The target was a DUF2622 domain-containing protein from Enterobacterales.

Target sequence: MARSTFTVRVQLHEADWAQYEKLHAKMEESGYARQVTAESGTTYFLPDGEFSIRSSRQEGEIADEVITIANGVKDNACAVVTKSAGRAIRGLRKA

Starting nanobody, numbered sequentially: QVQLQESGGGLVQAGGSLRLSCAASGSVDSIRPTGWYRQAPGKQRELLASILYDGLTYYADSVKDRFTISRDNAKNTVYLQINSLKPEDTAVYYCNSFIRLRSGTSDEYWGQGTQVTVSS

Co-folded model of the target and the binder:
């Protein structure tokens, strides 16, 4: 199956920094990256709660996994999973 | 080479049970998040259950209370116990896992699938 790039946005409502750090760690354990490499070859950190993954799964399958991870950190999380046709980077911190 | 292989499928009468296995082999350091999926002919693939590295589990509403996912890290194997089977559970069952290799690199793998056929 061909892989696509997905951009994942998770919001933890009323969460502190420690809870976002926990989210980031658990997402990374599941294959979701906090960094992306631009066409220039420079790698950037994504904003808090945002992730990238290459996968042959569908958006809904990824969303079900992601919301499970996020709700394990803090109740009532929400997520959006987008199959990316392309991405542009502006203003992000270099890795 | 790393391989992910399902087993345990077969023909079973309605009301019966099967235990599916998803085993990783090759230069595997650890088997991480693993999900079980199924696809019937002409239908979209659906996620049934998943188990995360820390043991947290997810179950789709359609199989909640009938299916149980578990993992044996020593054997790099994930299991799906499927009980109270119905004809509508007939499908090819697949596993997908995020596998950490001994090189330290991690990647996504699919198995080739195992057929489950439930007769009435």
């Amino acid at each position: 199956m061909a892989r696509s790039t997905f951009t994942v946005r998770v919001q933890l409502h009323e969460a502190d920094w420690a809870q976002y750090e926990k989210l980031h760690a658990k997402m990374e354990e599941s294959g979701y990256a906090r960094q992306v490499t631009a066409e220039s070859g420079t790698t950037y950190f994504l904003p808090d709660g945002e992730f990238s993954i290459r996968s042959s799964r569908q958006e809904g399958e990824i969303a079900d996994e992601v919301i499970t991870i996020a709700n394990g950190v803090k109740d009532n999380a929400c997520a959006v999973v987008t199959k990316s046709a392309g991405r542009a980077i502006r203003g992000l911190r270099k890795a | 080479q790393v391989q992910l292989q399902e087993s345990g499928g077969g023909l079973v009468q309605a009301g019966g049970s099967l235990r599916l296995s998803c085993a990783a082999s090759g230069s595997v350091d650890s088997i991480r998040p693993t999900g079980w999926y199924r696809q019937a002919p002409g239908k979209q693939r659906e996620l049934l259950a998943s188990i995360l590295y820390d043991g947290l589990t997810y179950y789709a509403d359609s199989v909640k209370d009938r299916f149980t996912i578990s993992r044996d890290n020593a054997k790099n194997t994930v299991y799906l116990q499927i009980n109270s089977l119905k004809p509508e559970d007939t499908a090819v069952y697949y596993c997908n896992s995020f596998i950490r290799l001994r090189s330290g690199t991690s990647d996504e793998y699919w198995g080739q699938g195992t057929q489950v056929t439930v007769s009435s």

The structures and binding effects described here are computed predictions, not measurements.

The first mutant combined R32K in the binder's CDR1 with E108W in CDR3. Arg32 only grazed target Glu29, whereas Glu108 formed a salt bridge with target Arg57 and hydrogen bonds to Arg3, Ser55 and Ser56. The pair was predicted to weaken binding, and the starting design remained the template. No reliable pose emerged. Losing the glutamate's polar network was the likelier cause, although the substitutions were not separated.

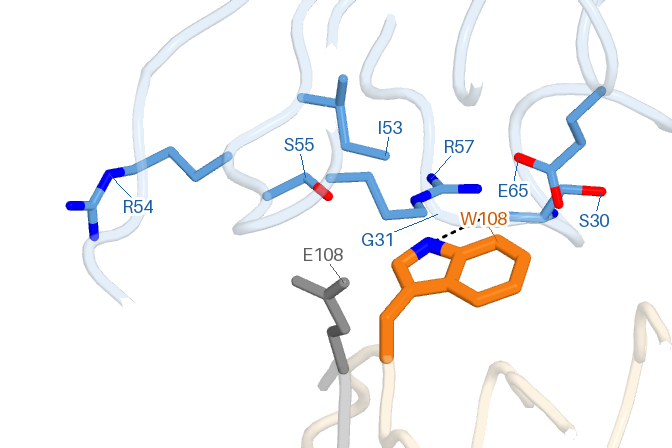
E108W near target Ser55 and Arg57, with the old side chain gray, the new one orange and target residues blue. Throughout, dashed lines are the polar contacts of just the one model drawn; some don't hold up in repeat predictions, and the text doesn't count them.

In CDR2, L56F replaced a leucine that lay just within reach of target Thr68 and Gly72. It was predicted to be tolerated, but was not adopted. The ring packed against Thr68, apparently too peripheral a contact to matter.

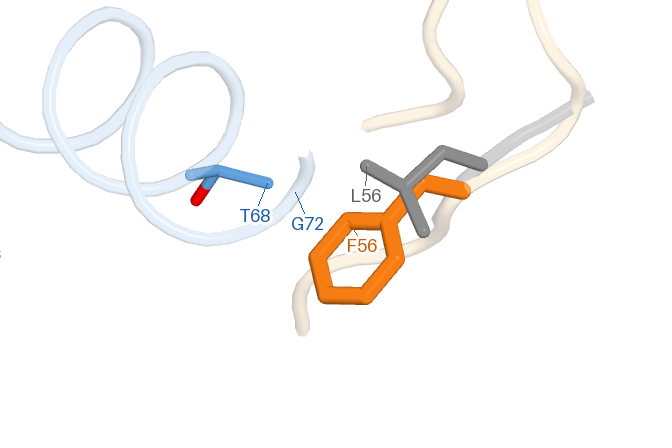
L56F beside target Thr68 and Gly72.

D107T removed a CDR3 aspartate that formed a salt bridge with target Arg3. The mutant was a poorer predicted binder and could not be placed with confidence. A short, neutral, branched side chain was probably an inadequate partner for the arginine.

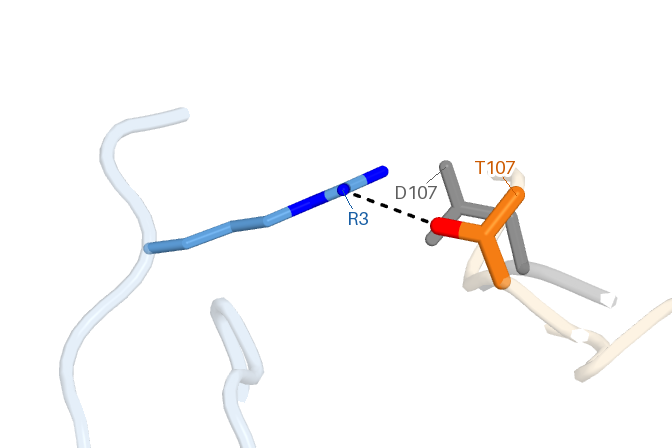
D107T beside target Arg3.

D107N altered the same aspartate, this time alongside F98Y in CDR3, where Phe98 rested on target Ser30 and Gly31. Predicted binding was essentially unchanged, and the template was kept. Tyr98 preserved the packing, while Asn107 only brushed Arg3. Asparagine's similar shape may have softened the loss of charge, or the tyrosine may have compensated.

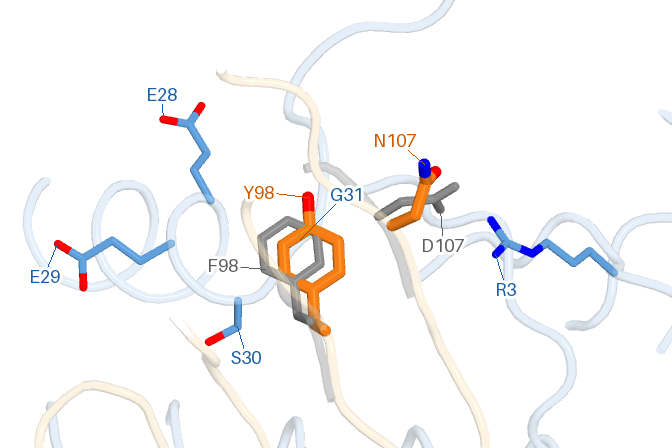
F98Y and D107N with target Arg3, Ser30 and Gly31.

E108Y changed only the glutamate that tied the binder to target Arg3 and Ser55 through Arg57. The calculation disfavored it and yielded no dependable pose. Replacing Glu108 was thus enough to do harm, presumably because a bulky neutral ring could not reproduce the carboxylate's salt bridge and hydrogen bonds.

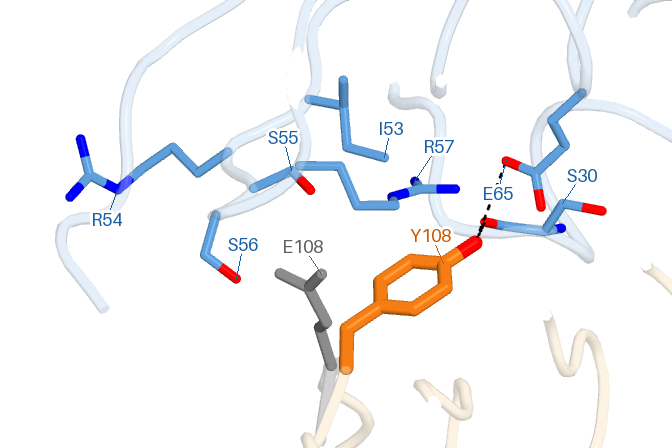
E108Y near target Ser55, Ser56 and Arg57.

E108D shortened that glutamate and was paired with N96S, at a CDR3 asparagine in marginal contact with target Arg57. The combination was predicted to be damaging, again without a trustworthy pose. Aspartate kept the charge but may have lacked the reach, though a contribution from Ser96 could not be excluded.

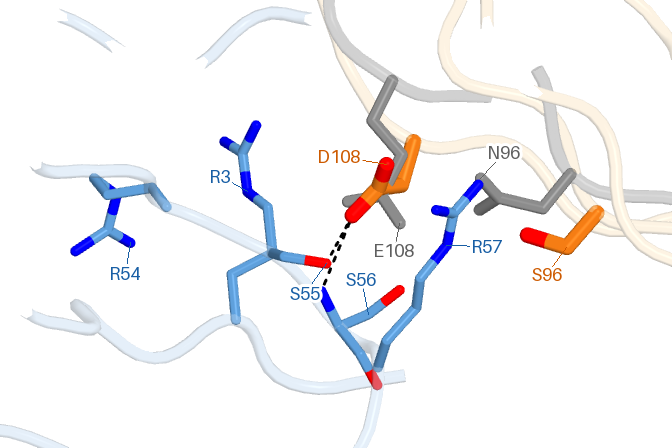
E108D and N96S near target Ser55 through Arg57.

N96S was then combined with L52F in CDR2, where Leu52 packed against Ile69 on a target helix. This mutant was a far better predicted binder and became the template. Phe52 spanned target Glu65, Thr68 and Ile69, while Ser96 made no consistent contact. The binder's Tyr37, Leu47 and Leu56 also gained packing on target Arg57, Glu61 and Thr68, respectively. The broader ring plausibly seated the binder more snugly, but this pair alone could not apportion the credit.

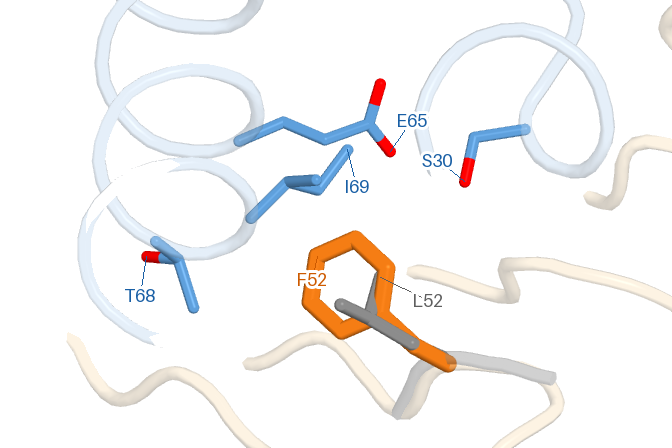
L52F against target Glu65, Thr68 and Ile69.

P33N replaced a CDR1 proline lying against target Ser30. It was predicted to strengthen binding and was carried into the template. Asn33 retained that packing and added a hydrogen bond to target Glu65. Proline has no hydrogen-bond donor, so supplying one to the carboxylate probably explained the gain.

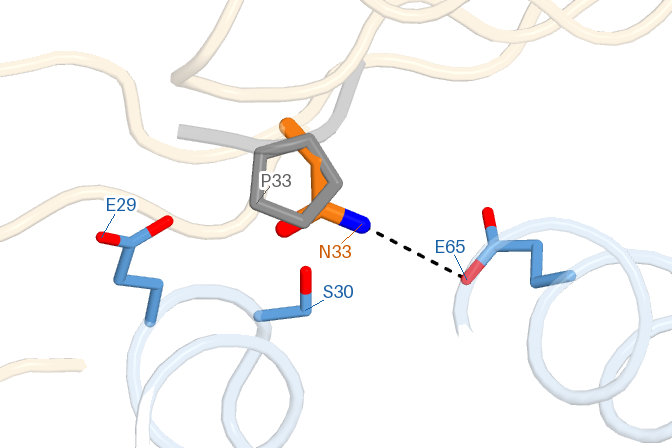
P33N near target Ser30 and Glu65.

F98Y and E108D were next made together. In the template, Phe98 covered target Glu29, Ser30 and Gly31, and Glu108 held its polar network around target Arg57. Predicted binding weakened sharply. Tyr98 kept Ser30 and Gly31, but Asp108 merely skimmed its neighbors, and the binder's Tyr37 and Trp110 lost their packing on Arg57. Since F98Y had appeared in a tolerated pair, the shortened acid was the stronger suspect.

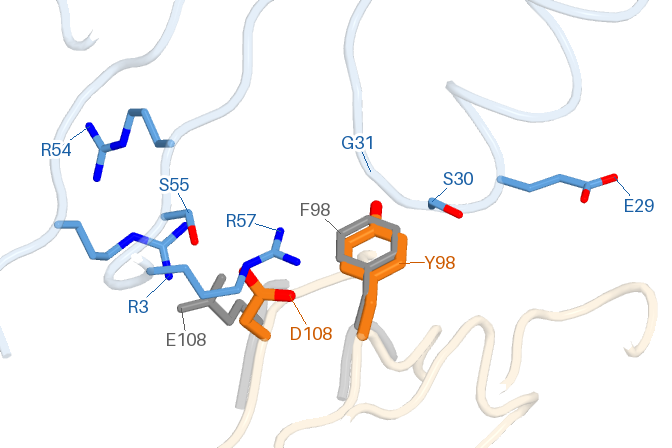
E108D and F98Y with target Ser30, Gly31, Ser55 and Arg57.

F98Q exchanged the ring covering target Glu29, Ser30 and Gly31 for a flexible amide. This was predicted to be damaging. Gln98 packed only on Gly31, and a new hydrogen bond from binder Asn33 to target Ser30 did not make up the difference. The patch appeared to prefer a broad aromatic face.

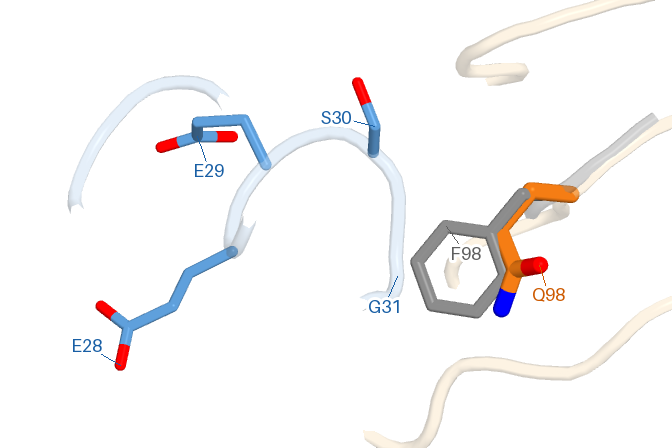
F98Q near target Glu29, Ser30 and Gly31.

Another mutant joined R32N to Y58H in CDR2. Arg32 now packed on target Glu29, while Tyr58 hydrogen-bonded to target Asp64 and packed on it and Thr68. The calculation disfavored the pair. Asn32 bonded to the Glu29 backbone and binder Asn33 gained contacts, but His58 scarcely reached either partner, and the binder's Tyr37 and Tyr53 lost packing. The shorter ring may have been responsible, although neither substitution was tested alone.

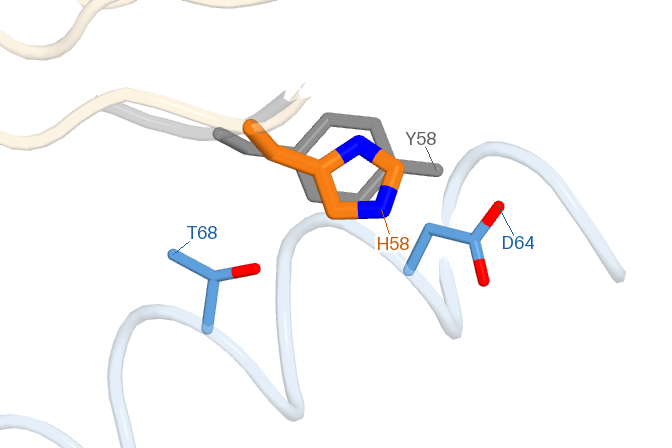
Y58H beside target Asp64 and Thr68.

D107Y put an aromatic residue in place of the aspartate paired with target Arg3. The result was a poorer predicted binder. Tyr107 found no stable partner, and binder Tyr37 and Leu47 lost their packing on target Arg57 and Glu61. Added bulk seemed no replacement for a compact polar group.

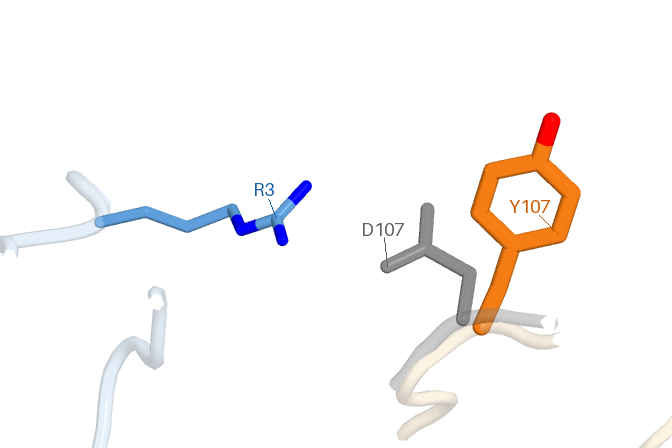
D107Y beside target Arg3.

S50A removed the hydroxyl from a CDR2 serine that had no persistent target contact. The substitution was predicted to be neutral and was not retained. Alanine made no lasting contact either, so little appeared to be gained or lost.

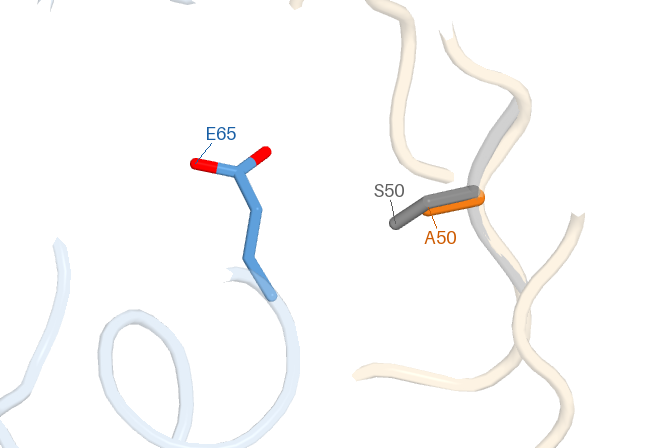
S50A near target Glu65.

F52N replaced the ring lying across target Glu65, Thr68 and Ile69 with a small polar group. It was predicted to be severely damaging. Asn52 did not engage the helix, binder Tyr53 lost its packing on target Glu29, and binder Asp54 came close to that like-charged glutamate. Losing the nonpolar support probably unsettled the neighboring CDR2 residues.

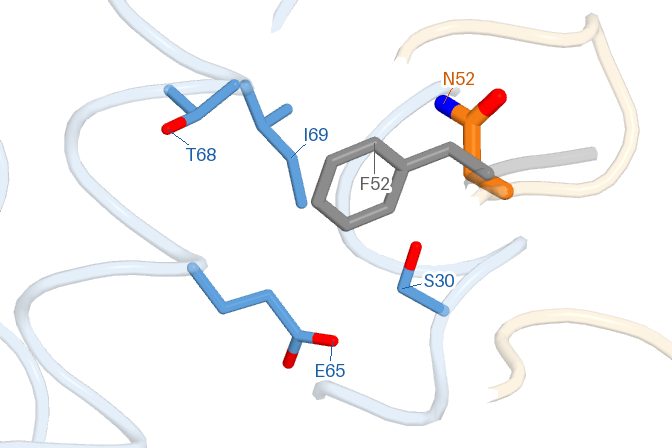
F52N near target Glu65, Thr68 and Ile69.

L56W enlarged the leucine that by now packed on target Thr68. Binding was predicted to weaken. Trp56 lay against target Lys26 and Gly72 instead, while binder Tyr37 and Leu47 lost packing on target Arg57 and Glu61. Phenylalanine had been tolerated in the earlier template, so the larger indole may have nudged the binder out of position.

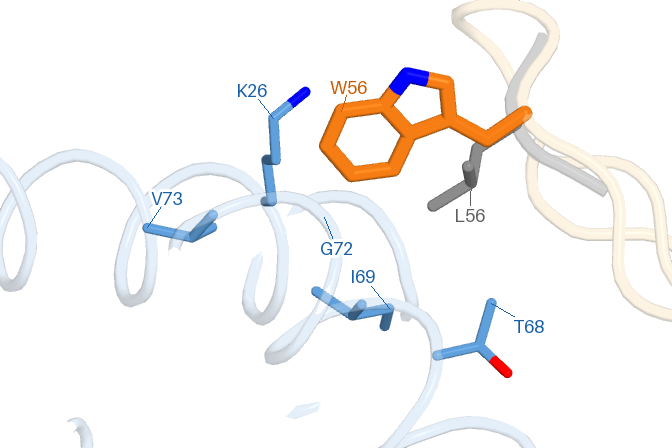
L56W among target Lys26, Thr68 and Gly72.

N33H changed the asparagine that packed on target Ser30 and hydrogen-bonded to Glu65. The substitution was predicted to be advantageous, and the mutant became the template. His33 kept both interactions and also packed on Glu65, as did the binder's Leu47 and Ser50. The imidazole probably helped by combining a donor with a flat packing surface.

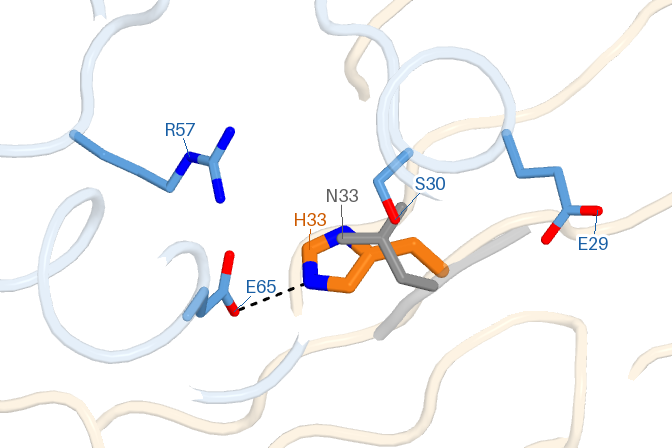
N33H between target Ser30 and Glu65.

F52L restored the original leucine where phenylalanine spanned target Glu65, Thr68 and Ile69. The calculation strongly disfavored it. Leu52 reached only Ile69, and binder Tyr37 and Leu47 lost packing on target Arg57, Glu61 and Glu65. Because Ser96 remained, this reversal isolated the ring's value and suggested that L52F had driven the earlier gain. Hydrophobicity without breadth seemed insufficient.

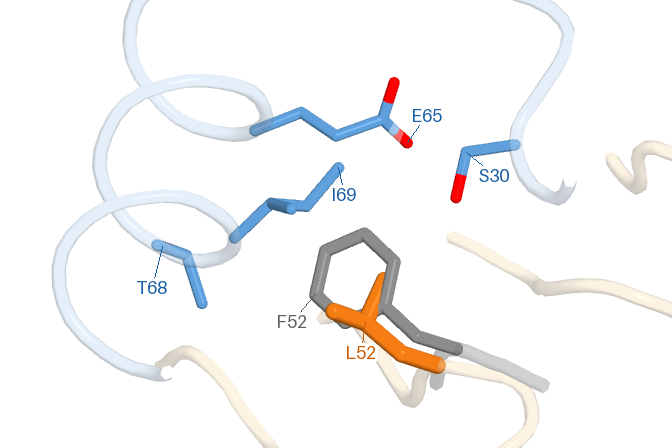
F52L near target Glu65, Thr68 and Ile69.

D107G removed the side chain that formed the salt bridge with target Arg3. This mutant was a poorer predicted binder and was discarded. Gly107 made no sustained contact, and the lost pairing, perhaps with added loop flexibility, was the likely cause.

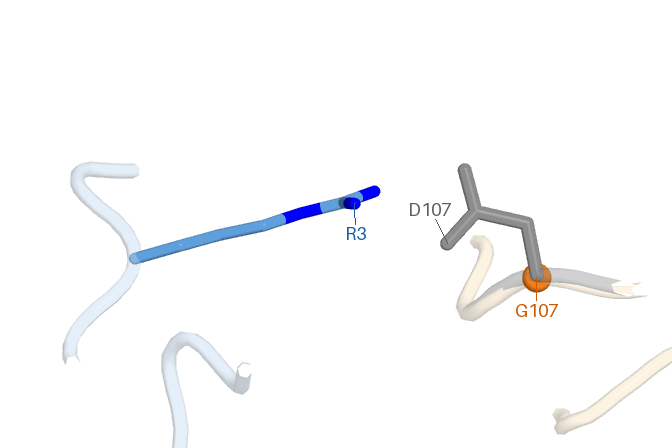
D107G beside target Arg3.

The best design carried P33H, L52F and N96S. It was a far better predicted binder than the starting nanobody, with a confidently modelled interface.

Final sequence: QVQLQESGGGLVQAGGSLRLSCAASGSVDSIRHTGWYRQAPGKQRELLASIFYDGLTYYADSVKDRFTISRDNAKNTVYLQINSLKPEDTAVYYCSSFIRLRSGTSDEYWGQGTQVTVSS

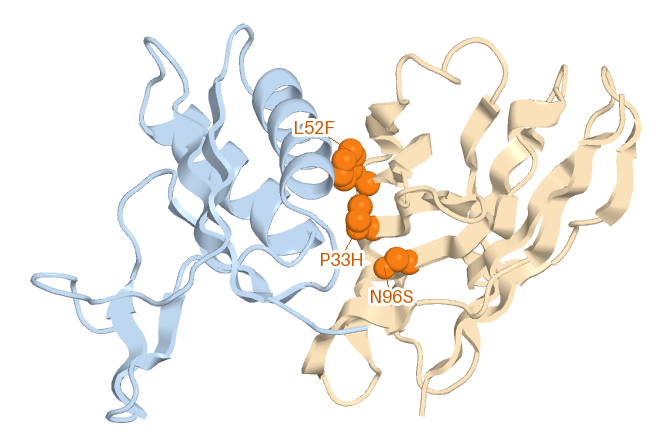
The final complex, with the target pale blue, the binder pale orange and side chains that differ from the start as orange spheres.

Against this target, the predictions favored aromatic packing on the helices together with acids facing the arginines. The binder needed a broad ring at position 52, across target Glu65, Thr68 and Ile69, and a hydrogen-bond donor at 33 for Glu65, with histidine preferred to asparagine. An aromatic residue suited 98, over target Glu29 to Gly31, and tyrosine was the safer choice at 58, beside target Asp64. Position 108 favored a full-length glutamate for target Ser55 through Arg57, and 107 an aspartate for Arg3, with asparagine tolerated alongside F98Y. Binder Arg45 and Asp54 formed further salt bridges to target Glu61 and Lys26, but were never varied.

The calculations argued against leucine or asparagine at 52, glutamine at 98, tryptophan at 56, threonine, tyrosine or glycine at 107, and aromatic or shortened side chains at 108.